Researcher: The binder covers a patch of strands and loops, mixing charged and aromatic side chains, on argininosuccinate lyase from Devosia.

Target sequence: MNTIIKGGAAALVLLGSALPVAAEDVYFTLYNESNRSLHYFYASPSNSTSWGPDLLRGGYTLRAGYNGTVTIADDSTECYYDFKFIMGDRSETVVNEINICDLGSYTIYD

Starting antibody Fv: VH: QVQLQQSGAELVKPGASVKISCKASGYTFTGYSMNWVKQRPGKGLEWIGQIYPEEDETNYNGKFKGKATLTADKSSSTAYMQFSSLTSEDSAVYFCARFPEKPEETEAYWGQGTTLTVSS VL: DIQMTQTTSSLSASLGDRVSISCRASQDIRNELNWYQQKPDGTVKLLIHYTSNLASGVPSRFSGSGFGTDYSLTITNLEQEDIATYFCQQGKKLPLTFGAGTKLEIK

Predicted starting complex, target first:
Amino acid sequence: MNTIIKGGAAALVLLGSALPVAAEDVYFTLYNESNRSLHYFYASPSNSTSWGPDLLRGGYTLRAGYNGTVTIADDSTECYYDFKFIMGDRSETVVNEINICDLGSYTIYD
Amino acid sequence: QVQLQQSGAELVKPGASVKISCKASGYTFTGYSMNWVKQRPGKGLEWIGQIYPEEDETNYNGKFKGKATLTADKSSSTAYMQFSSLTSEDSAVYFCARFPEKPEETEAYWGQGTTLTVSS
Amino acid sequence: DIQMTQTTSSLSASLGDRVSISCRASQDIRNELNWYQQKPDGTVKLLIHYTSNLASGVPSRFSGSGFGTDYSLTITNLEQEDIATYFCQQGKKLPLTFGAGTKLEIK
């Protein structure tokens, strides 16, 4: 399940119990350094024909100037993903072929 | 059960200000935007704007910028729309509404409408 | 702004009929098209979200379809309770915009 935790507070990042979780899970920090809240975030393997569900479930947003942890746990073995960001004013940005296997963080700018 | 309960009808003079309320119950108020819609006979439906209560983030139809101000009180789960400098063109029924935004959403809710009459 | 056009302003049909209501957007809205029903008493409810997703509690005799700029709402087996005005609305870009509405009457 791909999720984002709303941000600016010190986040408690709990990796699973004493055993490794699924080997294919990827996580990174998403920083919103734009002037708008991020309202929808989609990520899918670059070879996929569909976006999948919004990673900001339950109506949560990533406010301007905040950060949150993204987890990609879609059981894919792919490293290269396309990202689609939809901001609070409905503006849309697509970024293709991001290597999430090497990704520590990603930053949204104006 | 979800309910959007709007304040009652208003009869006001031109140039006055009015504030219409929309109290939400039955869902997490801060998890969704609240939208405002104007309906005049023969003019159809016009979207005025929306507010995201958690972020206090607003988007306005340019037609209503400077005319309408949207606010929300998270503690009472109530959205407000304030009009200023009212004219007869502002006479209408006004709705608050929670619209579906994500493809998987299957629910929307509309308030009962608030009739505003601007009469000299 | 994205203009939404419902070319049919009113429509008369008989109980049991099948009707379709058209809606056209001035630009591609990538299926972000909703349908609302407004009853004569003024109450409004969602019928269809995202072109074809039936809203909770809406009878299956309502359906939606479309692609790009051209969308439609279909009602089969018309019932007396279907007397209403039907509005399309695009959610793709702000400002959100509505069609002018199609009033359905049962003759």
């Amino acid at each position: 399940m791909n999720t984002i935790i709303k941000g600016g507070a010190a986040a408690l990042v709990l990796l699973g119990s004493a055993l490794p979780v699924a080997a294919e899970d990827v996580y990174f920090t998403l920083y919103n350094e734009s002037n708008r809240s991020l309202h929808y975030f989609y990520a899918s393997p670059s070879n996929s024909t569909s976006w999948g569900p919004d990673l900001l479930r339950g109506g949560y947003t990533l406010r301007a100037g905040y950060n949150g942890t993204v987890t990609i746990a879609d059981d894919s073995t792919e490293c290269y993903y396309d990202f689609k960001f939809i901001m609070g004013d409905r503006s849309e940005t697509v970024v293709n072929e991001i290597n999430i296997c090497d990704l520590g963080s990603y930053t949204i700018y104006d | 059960q979800v309910q959007l309960q709007q304040s009652g009808a208003e009869l006001v003079k031109p140039g006055a200000s009015v504030k219409i309320s929309c109290k939400a119950s039955g869902y997490t108020f801060t998890g969704y935007s609240m939208n405002w819609v104007k309906q005049r006979p023969g003019k159809g439906l016009e979207w005025i704007g929306q507010i995201y209560p958690e972020e206090d983030e607003t988007n306005y139809n340019g037609k209503f910028k400077g005319k309408a101000t949207l606010t929300a009180d998270k503690s009472s789960s109530t959205a407000y729309m304030q009009f200023s400098s009212l004219t007869s063109e502002d006479s209408a029924v006004y709705f608050c509404a929670r619209f579906p935004e994500k493809p998987e959403e299957t629910e929307a809710y509309w308030g009962q409408g608030t009739t505003l009459t601007v009469s000299s | 702004d994205i203009q939404m056009t419902q070319t049919t302003s009113s429509l008369s049909a008989s109980l049991g009929d099948r009707v379709s209501i058209s809606c056209r957007a001035s630009q591609d809205i990538r299926n972000e098209l909703n349908w609302y029903q407004q009853k004569p008493d003024g109450t409004v409810k969602l019928l269809i979200h995202y072109t074809s997703n039936l809203a909770s509690g809406v009878p299956s005799r309502f359906s939606g379809s479309g692609f790009g700029t051209d969308y439609s709402l279909t009602i089969t087996n018309l019932e007396q309770e279907d007397i209403a005005t039907y509005f399309c609305q695009q959610g793709k870009k702000l400002p959100l915009t509505f069609g002018a509405g199609t009033k359905l009457e049962i003759k």

Modeller: Every structure and binding effect here is computed, with no laboratory measurement behind it. Numbering runs sequentially along each chain. Binder residues are marked VH or VL, and the parent is the best design so far.

Researcher: How does VH E105D + VL R30S change predicted binding? VH E105 has no steady contact, while VL R30 forms a salt bridge with target E92.

Modeller: It erodes it. The variant has no reliable placement on the target. Losing the bridge may matter, but the two mutations aren't separated.

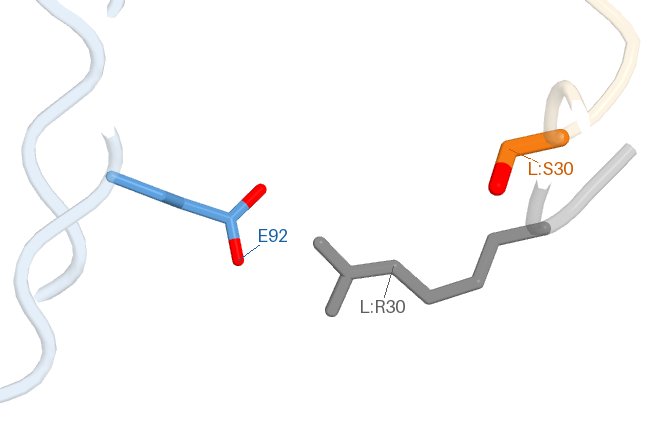
VL R30S near target E92, with old side chains gray, new ones orange and target residues blue. Throughout, dashed lines are the polar contacts of just the one model drawn; a bond that most other predictions lack is treated as absent in the text.

Researcher: VH Y52 rests on target H39, and VH E101 hydrogen-bonds to target Y40. Is VH Y52R + E101K predicted to hold more tightly?

Modeller: Seemingly not; its grip loosens, and the pose becomes uncertain. Added positive charge may suit this arginine-bearing surface poorly.

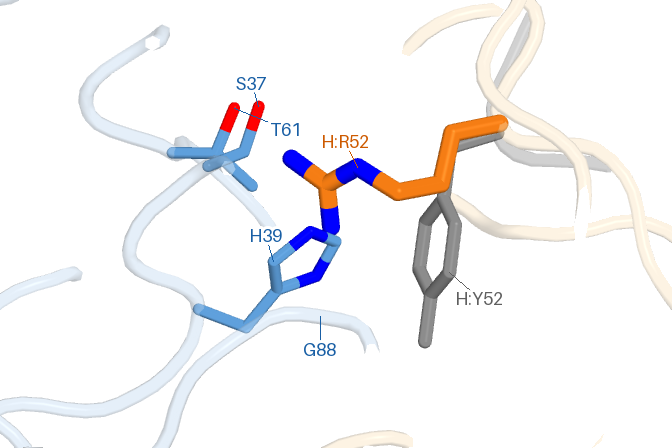
VH Y52R, overlaid on the parent's pose, with target S37, H39, T61 and G88.

Researcher: What does VL R30L alone, replacing target E92's salt-bridge partner, do to predicted affinity?

Modeller: Lowers it, leaving no dependable pose. Neither leucine nor serine can pair with a carboxylate, so that charge probably helps anchor the starting design.

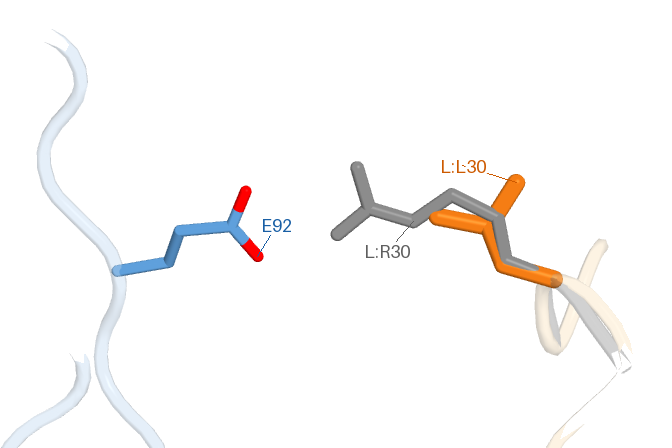
VL R30L, overlaid on the parent's pose, with target E92.

Researcher: VL K93 only grazes target R90. Is VL K93L expected to bind better or worse than the parent?

Modeller: Worse, with no settled placement. So faint a contact doesn't explain the loss.

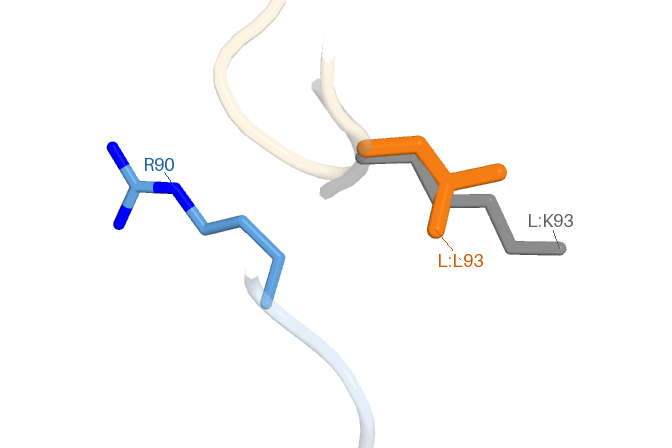
VL K93L with target R90.

Researcher: VH E55 hydrogen-bonds to target T61 and lies against it and R63. VH N59 hydrogen-bonds to target R36 and the G88 backbone, and touches D89. Classify predicted binding for VH E55N + N59Q.

Modeller: Decreased, and the pose is unresolved. Both stay polar, but their altered reach may disrupt those bonds.

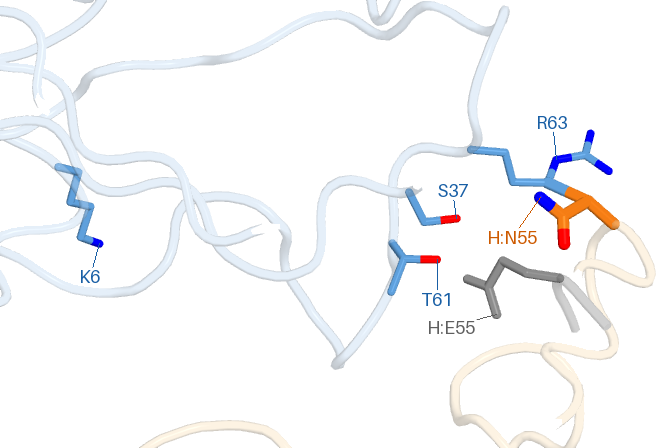
VH E55N with target K6, S37, T61 and R63.

Researcher: VH K102 touches target Y40, forms a salt bridge with D54 and hydrogen-bonds to the L56 backbone. Is VH K102D predicted to be beneficial, detrimental or neutral?

Modeller: Detrimental. No clear pose emerges, plausibly because attraction to target D54 becomes repulsion.

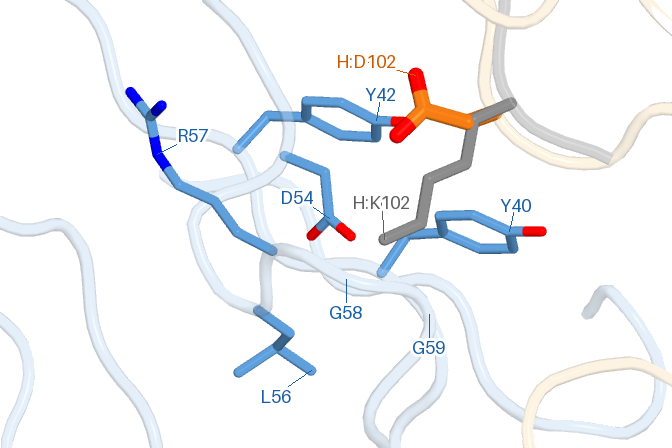
VH K102D with target Y40, Y42, D54 and L56 through G59.

Researcher: VH E57 pairs with target R36 and hydrogen-bonds to S37 and H39. How does VH E57L alter modelled binding?

Modeller: It weakens it, and the placement is doubtful. Leucine's side chain can make none of those polar interactions, which likely accounts for it.

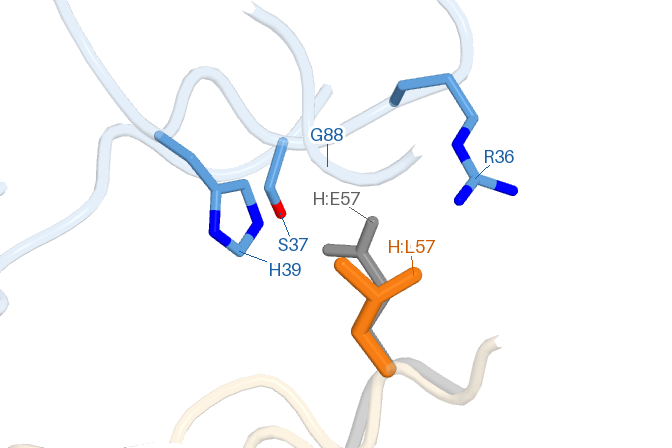
VH E57L, overlaid on the parent's pose, with target R36, S37, H39 and G88.

Researcher: Is VH E101L + VL L96V predicted to grip harder? The glutamate bonds to target Y40, and the leucine brushes R90.

Modeller: Apparently not; it loosens, without a trustworthy pose. Perhaps the hydrogen bond goes uncompensated, though either mutation could be responsible.

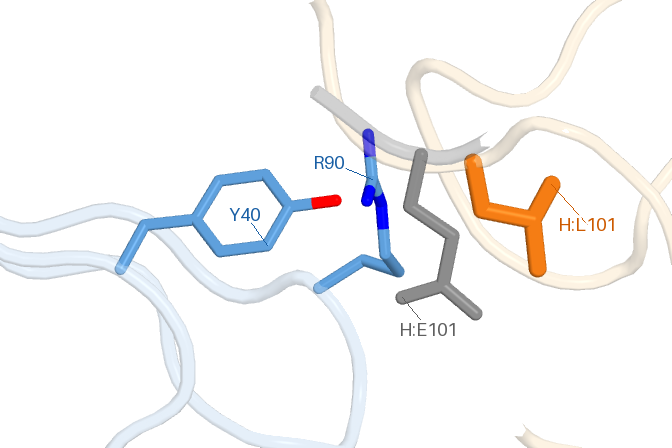
VH E101L with target Y40 and R90.

Researcher: VH Q50 lightly touches target G88 and R90. What does VH Q50H do to computed affinity?

Modeller: Reduces it. The binder's position is uncertain, and those light contacts give no clear reason.

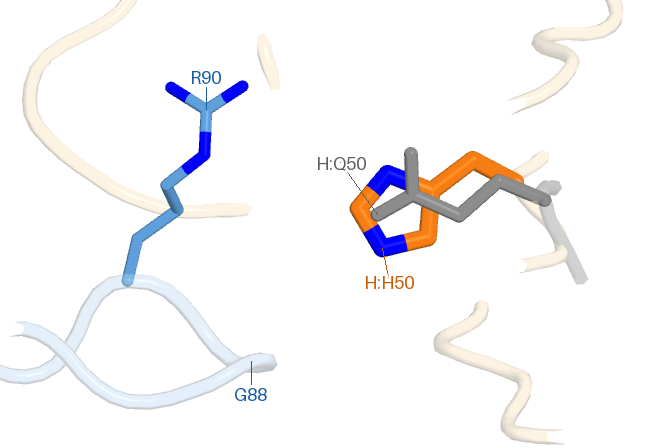
VH Q50H with target G88 and R90.

Researcher: VH Y52K alone replaces the ring against target H39. Is predicted binding better or worse?

Modeller: Worse, with no convincing pose. Together with the arginine variant, this suggests a flat ring suits the histidine better than a flexible, positive side chain.

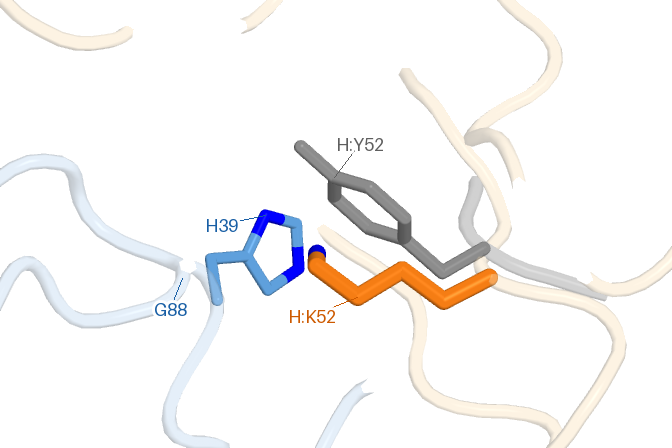
VH Y52K with target H39 and G88.

Researcher: VH E54 skims target R63, and VL L96 skims R90. With VH E54Q + VL L96A, is expected binding increased, decreased or unchanged?

Modeller: Decreased. The pose is undefined, and these marginal contacts leave the cause open.

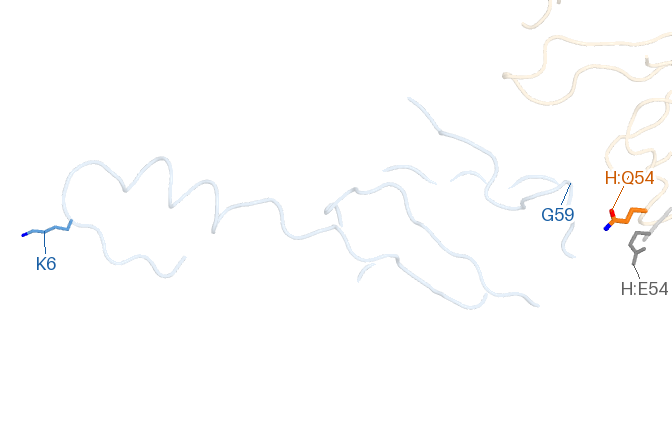
VH E54Q with target K6 and G59.

Researcher: VH S33 has no steady contact, and VH E101 has its bond to target Y40. How would you label the prediction for VH S33F + E101F?

Modeller: Strongly beneficial, and it becomes the parent. The pose shifts: VH F33 lies on target H39 and G88, and VH F101 on H39, Y40, I86 and R90. VH Q50 takes over from VH N59 in bonding to the target G88 backbone. The rings probably bury this surface well, though their shares are unknown.

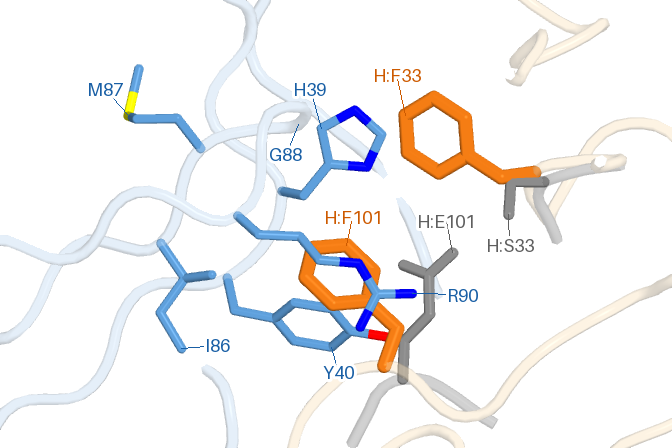
VH S33F + E101F, with the earlier binder overlaid on the variant's pose, and target H39, Y40, I86, M87, G88 and R90.

Researcher: VH E54 now has no steady contact. How does VH E54D change predicted binding?

Modeller: It leaves it about the same, so the parent stays. A backbone hydrogen bond forms between the aspartate and target R63, apparently adding little.

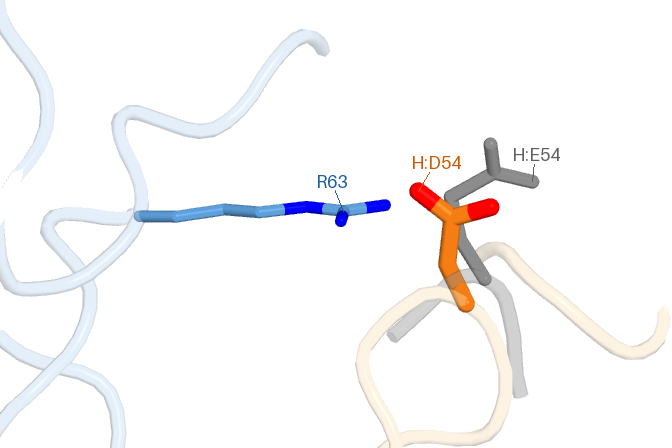
VH E54D with target R63.

Researcher: VH F101 sits against target H39, Y40, I86 and R90. Is VH F101D modelled to hold more tightly?

Modeller: Seemingly not; its grip loosens greatly. Aspartate hydrogen-bonds to target Y40 and forms a salt bridge with R90, but the ring's packing disappears, as do the VH Q50 and P100 bonds to the target. Nonpolar coverage seems worth more here than charge pairing.

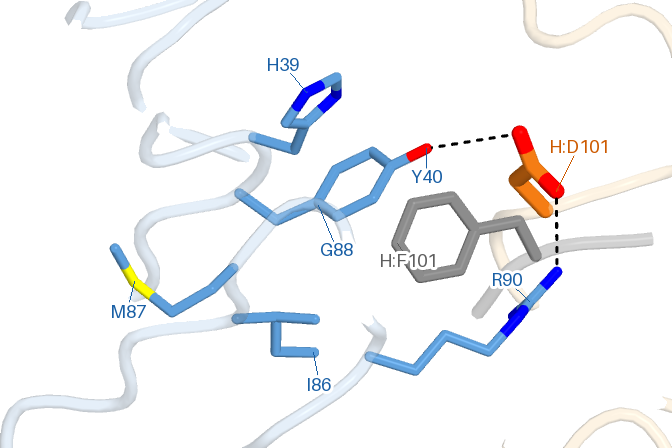
VH F101D with target H39, Y40, I86, M87, G88 and R90.

Researcher: VH E55 currently hydrogen-bonds to target S37 and T61 and leans on R63. What does VH E55F do to predicted affinity?

Modeller: Raises it, making this the parent. The ring covers those same residues, while VH Y52 gains a hydrogen bond to target T61, and VH E57 trades its bond to H39 for bonds to S37. Broader packing may outweigh the lost polar contacts, something the earlier asparagine could hardly offer.

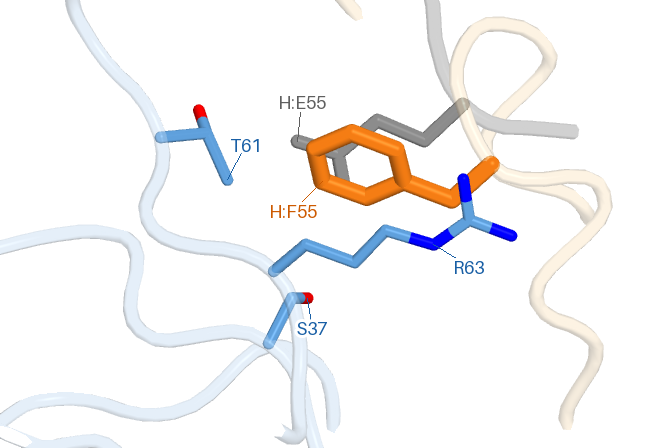
VH E55F with target S37, T61 and R63.

Researcher: VH F101 retains its packing, and VH E104 touches target Y40 and hydrogen-bonds to Y42. Is VH F101Y + E104I predicted to bind better or worse?

Modeller: Worse. The tyrosine keeps target Y40, I86 and R90 but loses H39, and the isoleucine keeps Y40 but cannot bond to Y42. Either loss could contribute.

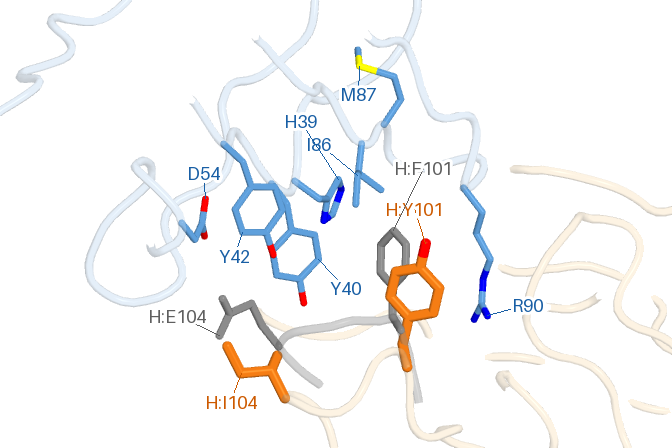
VH F101Y + E104I with target H39, Y40, Y42, D54, I86, M87 and R90.

Researcher: VH F33 covers target H39 and G88, and VH E104 contacts Y40 and Y42. Classify computed binding for VH F33I + E104R.

Modeller: Sharply decreased. Isoleucine reaches only target H39, and arginine leaves both tyrosines, merely brushing P53 and D54. Reduced coverage and the lost hydrogen bond are both plausible causes.

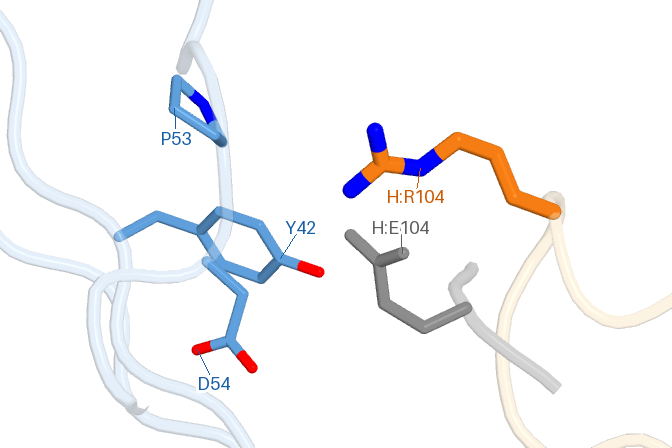
VH E104R, with the parent overlaid on the variant's pose, and target Y42, P53 and D54.

Researcher: VH Y52 touches target H39 and T61, hydrogen-bonding to the latter, while VH N59 now just grazes G88 and D89. Which label fits the prediction for VH Y52F + N59Y?

Modeller: Beneficial, so it replaces the parent. VH F52 keeps the packing without the hydroxyl, and VH Y59 spreads over target R36, G88 and D89. That added coverage may drive the gain, but neither mutation is isolated.

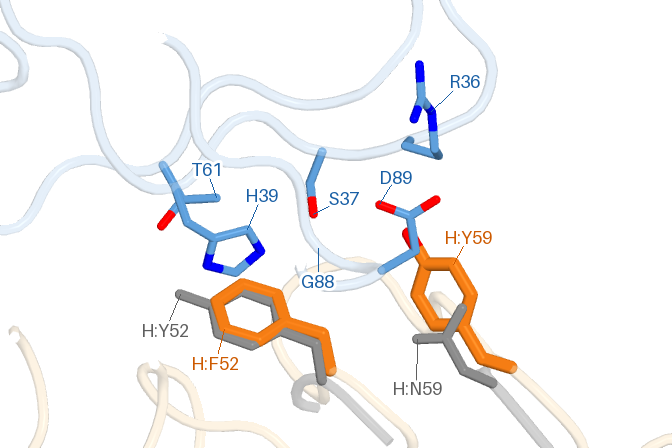
VH Y52F + N59Y with target R36, S37, H39, T61, G88 and D89.

Researcher: Which design is best overall?

Modeller: That one, carrying VH S33F + Y52F + E55F + N59Y + E101F with VL unchanged. It has a well-defined modelled interface and is predicted to bind far better than the start.

Final sequence: VH: QVQLQQSGAELVKPGASVKISCKASGYTFTGYFMNWVKQRPGKGLEWIGQIFPEFDETYYNGKFKGKATLTADKSSSTAYMQFSSLTSEDSAVYFCARFPFKPEETEAYWGQGTTLTVSS VL: DIQMTQTTSSLSASLGDRVSISCRASQDIRNELNWYQQKPDGTVKLLIHYTSNLASGVPSRFSGSGFGTDYSLTITNLEQEDIATYFCQQGKKLPLTFGAGTKLEIK

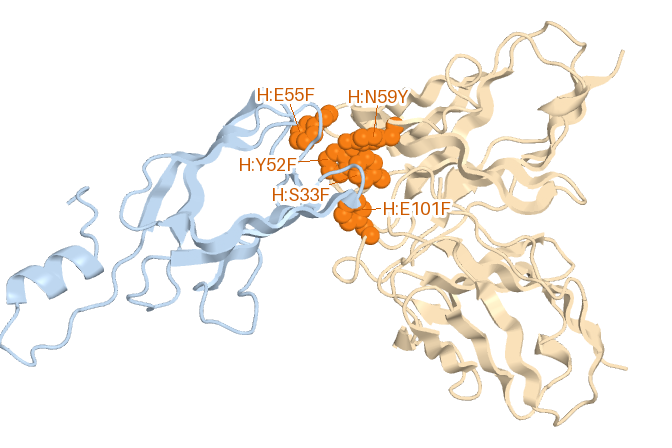
The final complex, target pale blue and binder pale orange, with mutated side chains as orange spheres.

Researcher: What does this target want from a binder?

Modeller: The predictions favor aromatic coverage bordered by hydrogen bonds. Phenylalanines at VH 33, 52 and 101 surround target H39, with VH F101 also covering Y40, I86, G88 and R90. VH F55 covers target S37, T61 and R63, and VH Y59 covers R36, G88 and D89. Support is most direct at VH 55 and 101, where single mutations isolate the ring's effect.

They also favor keeping polar partners: VH Q50 for the target G88 backbone, VH E57 for S37, VH K102 for the R90 backbone and VH E104 for Y42. They disfavor positive charge at VH 52, aspartate at VH 101 or 102 and, at least in the starting pose, leucine at VH 57 or at VL 30 or 93. Even a new salt bridge is predicted to be a poor trade for a well-seated ring.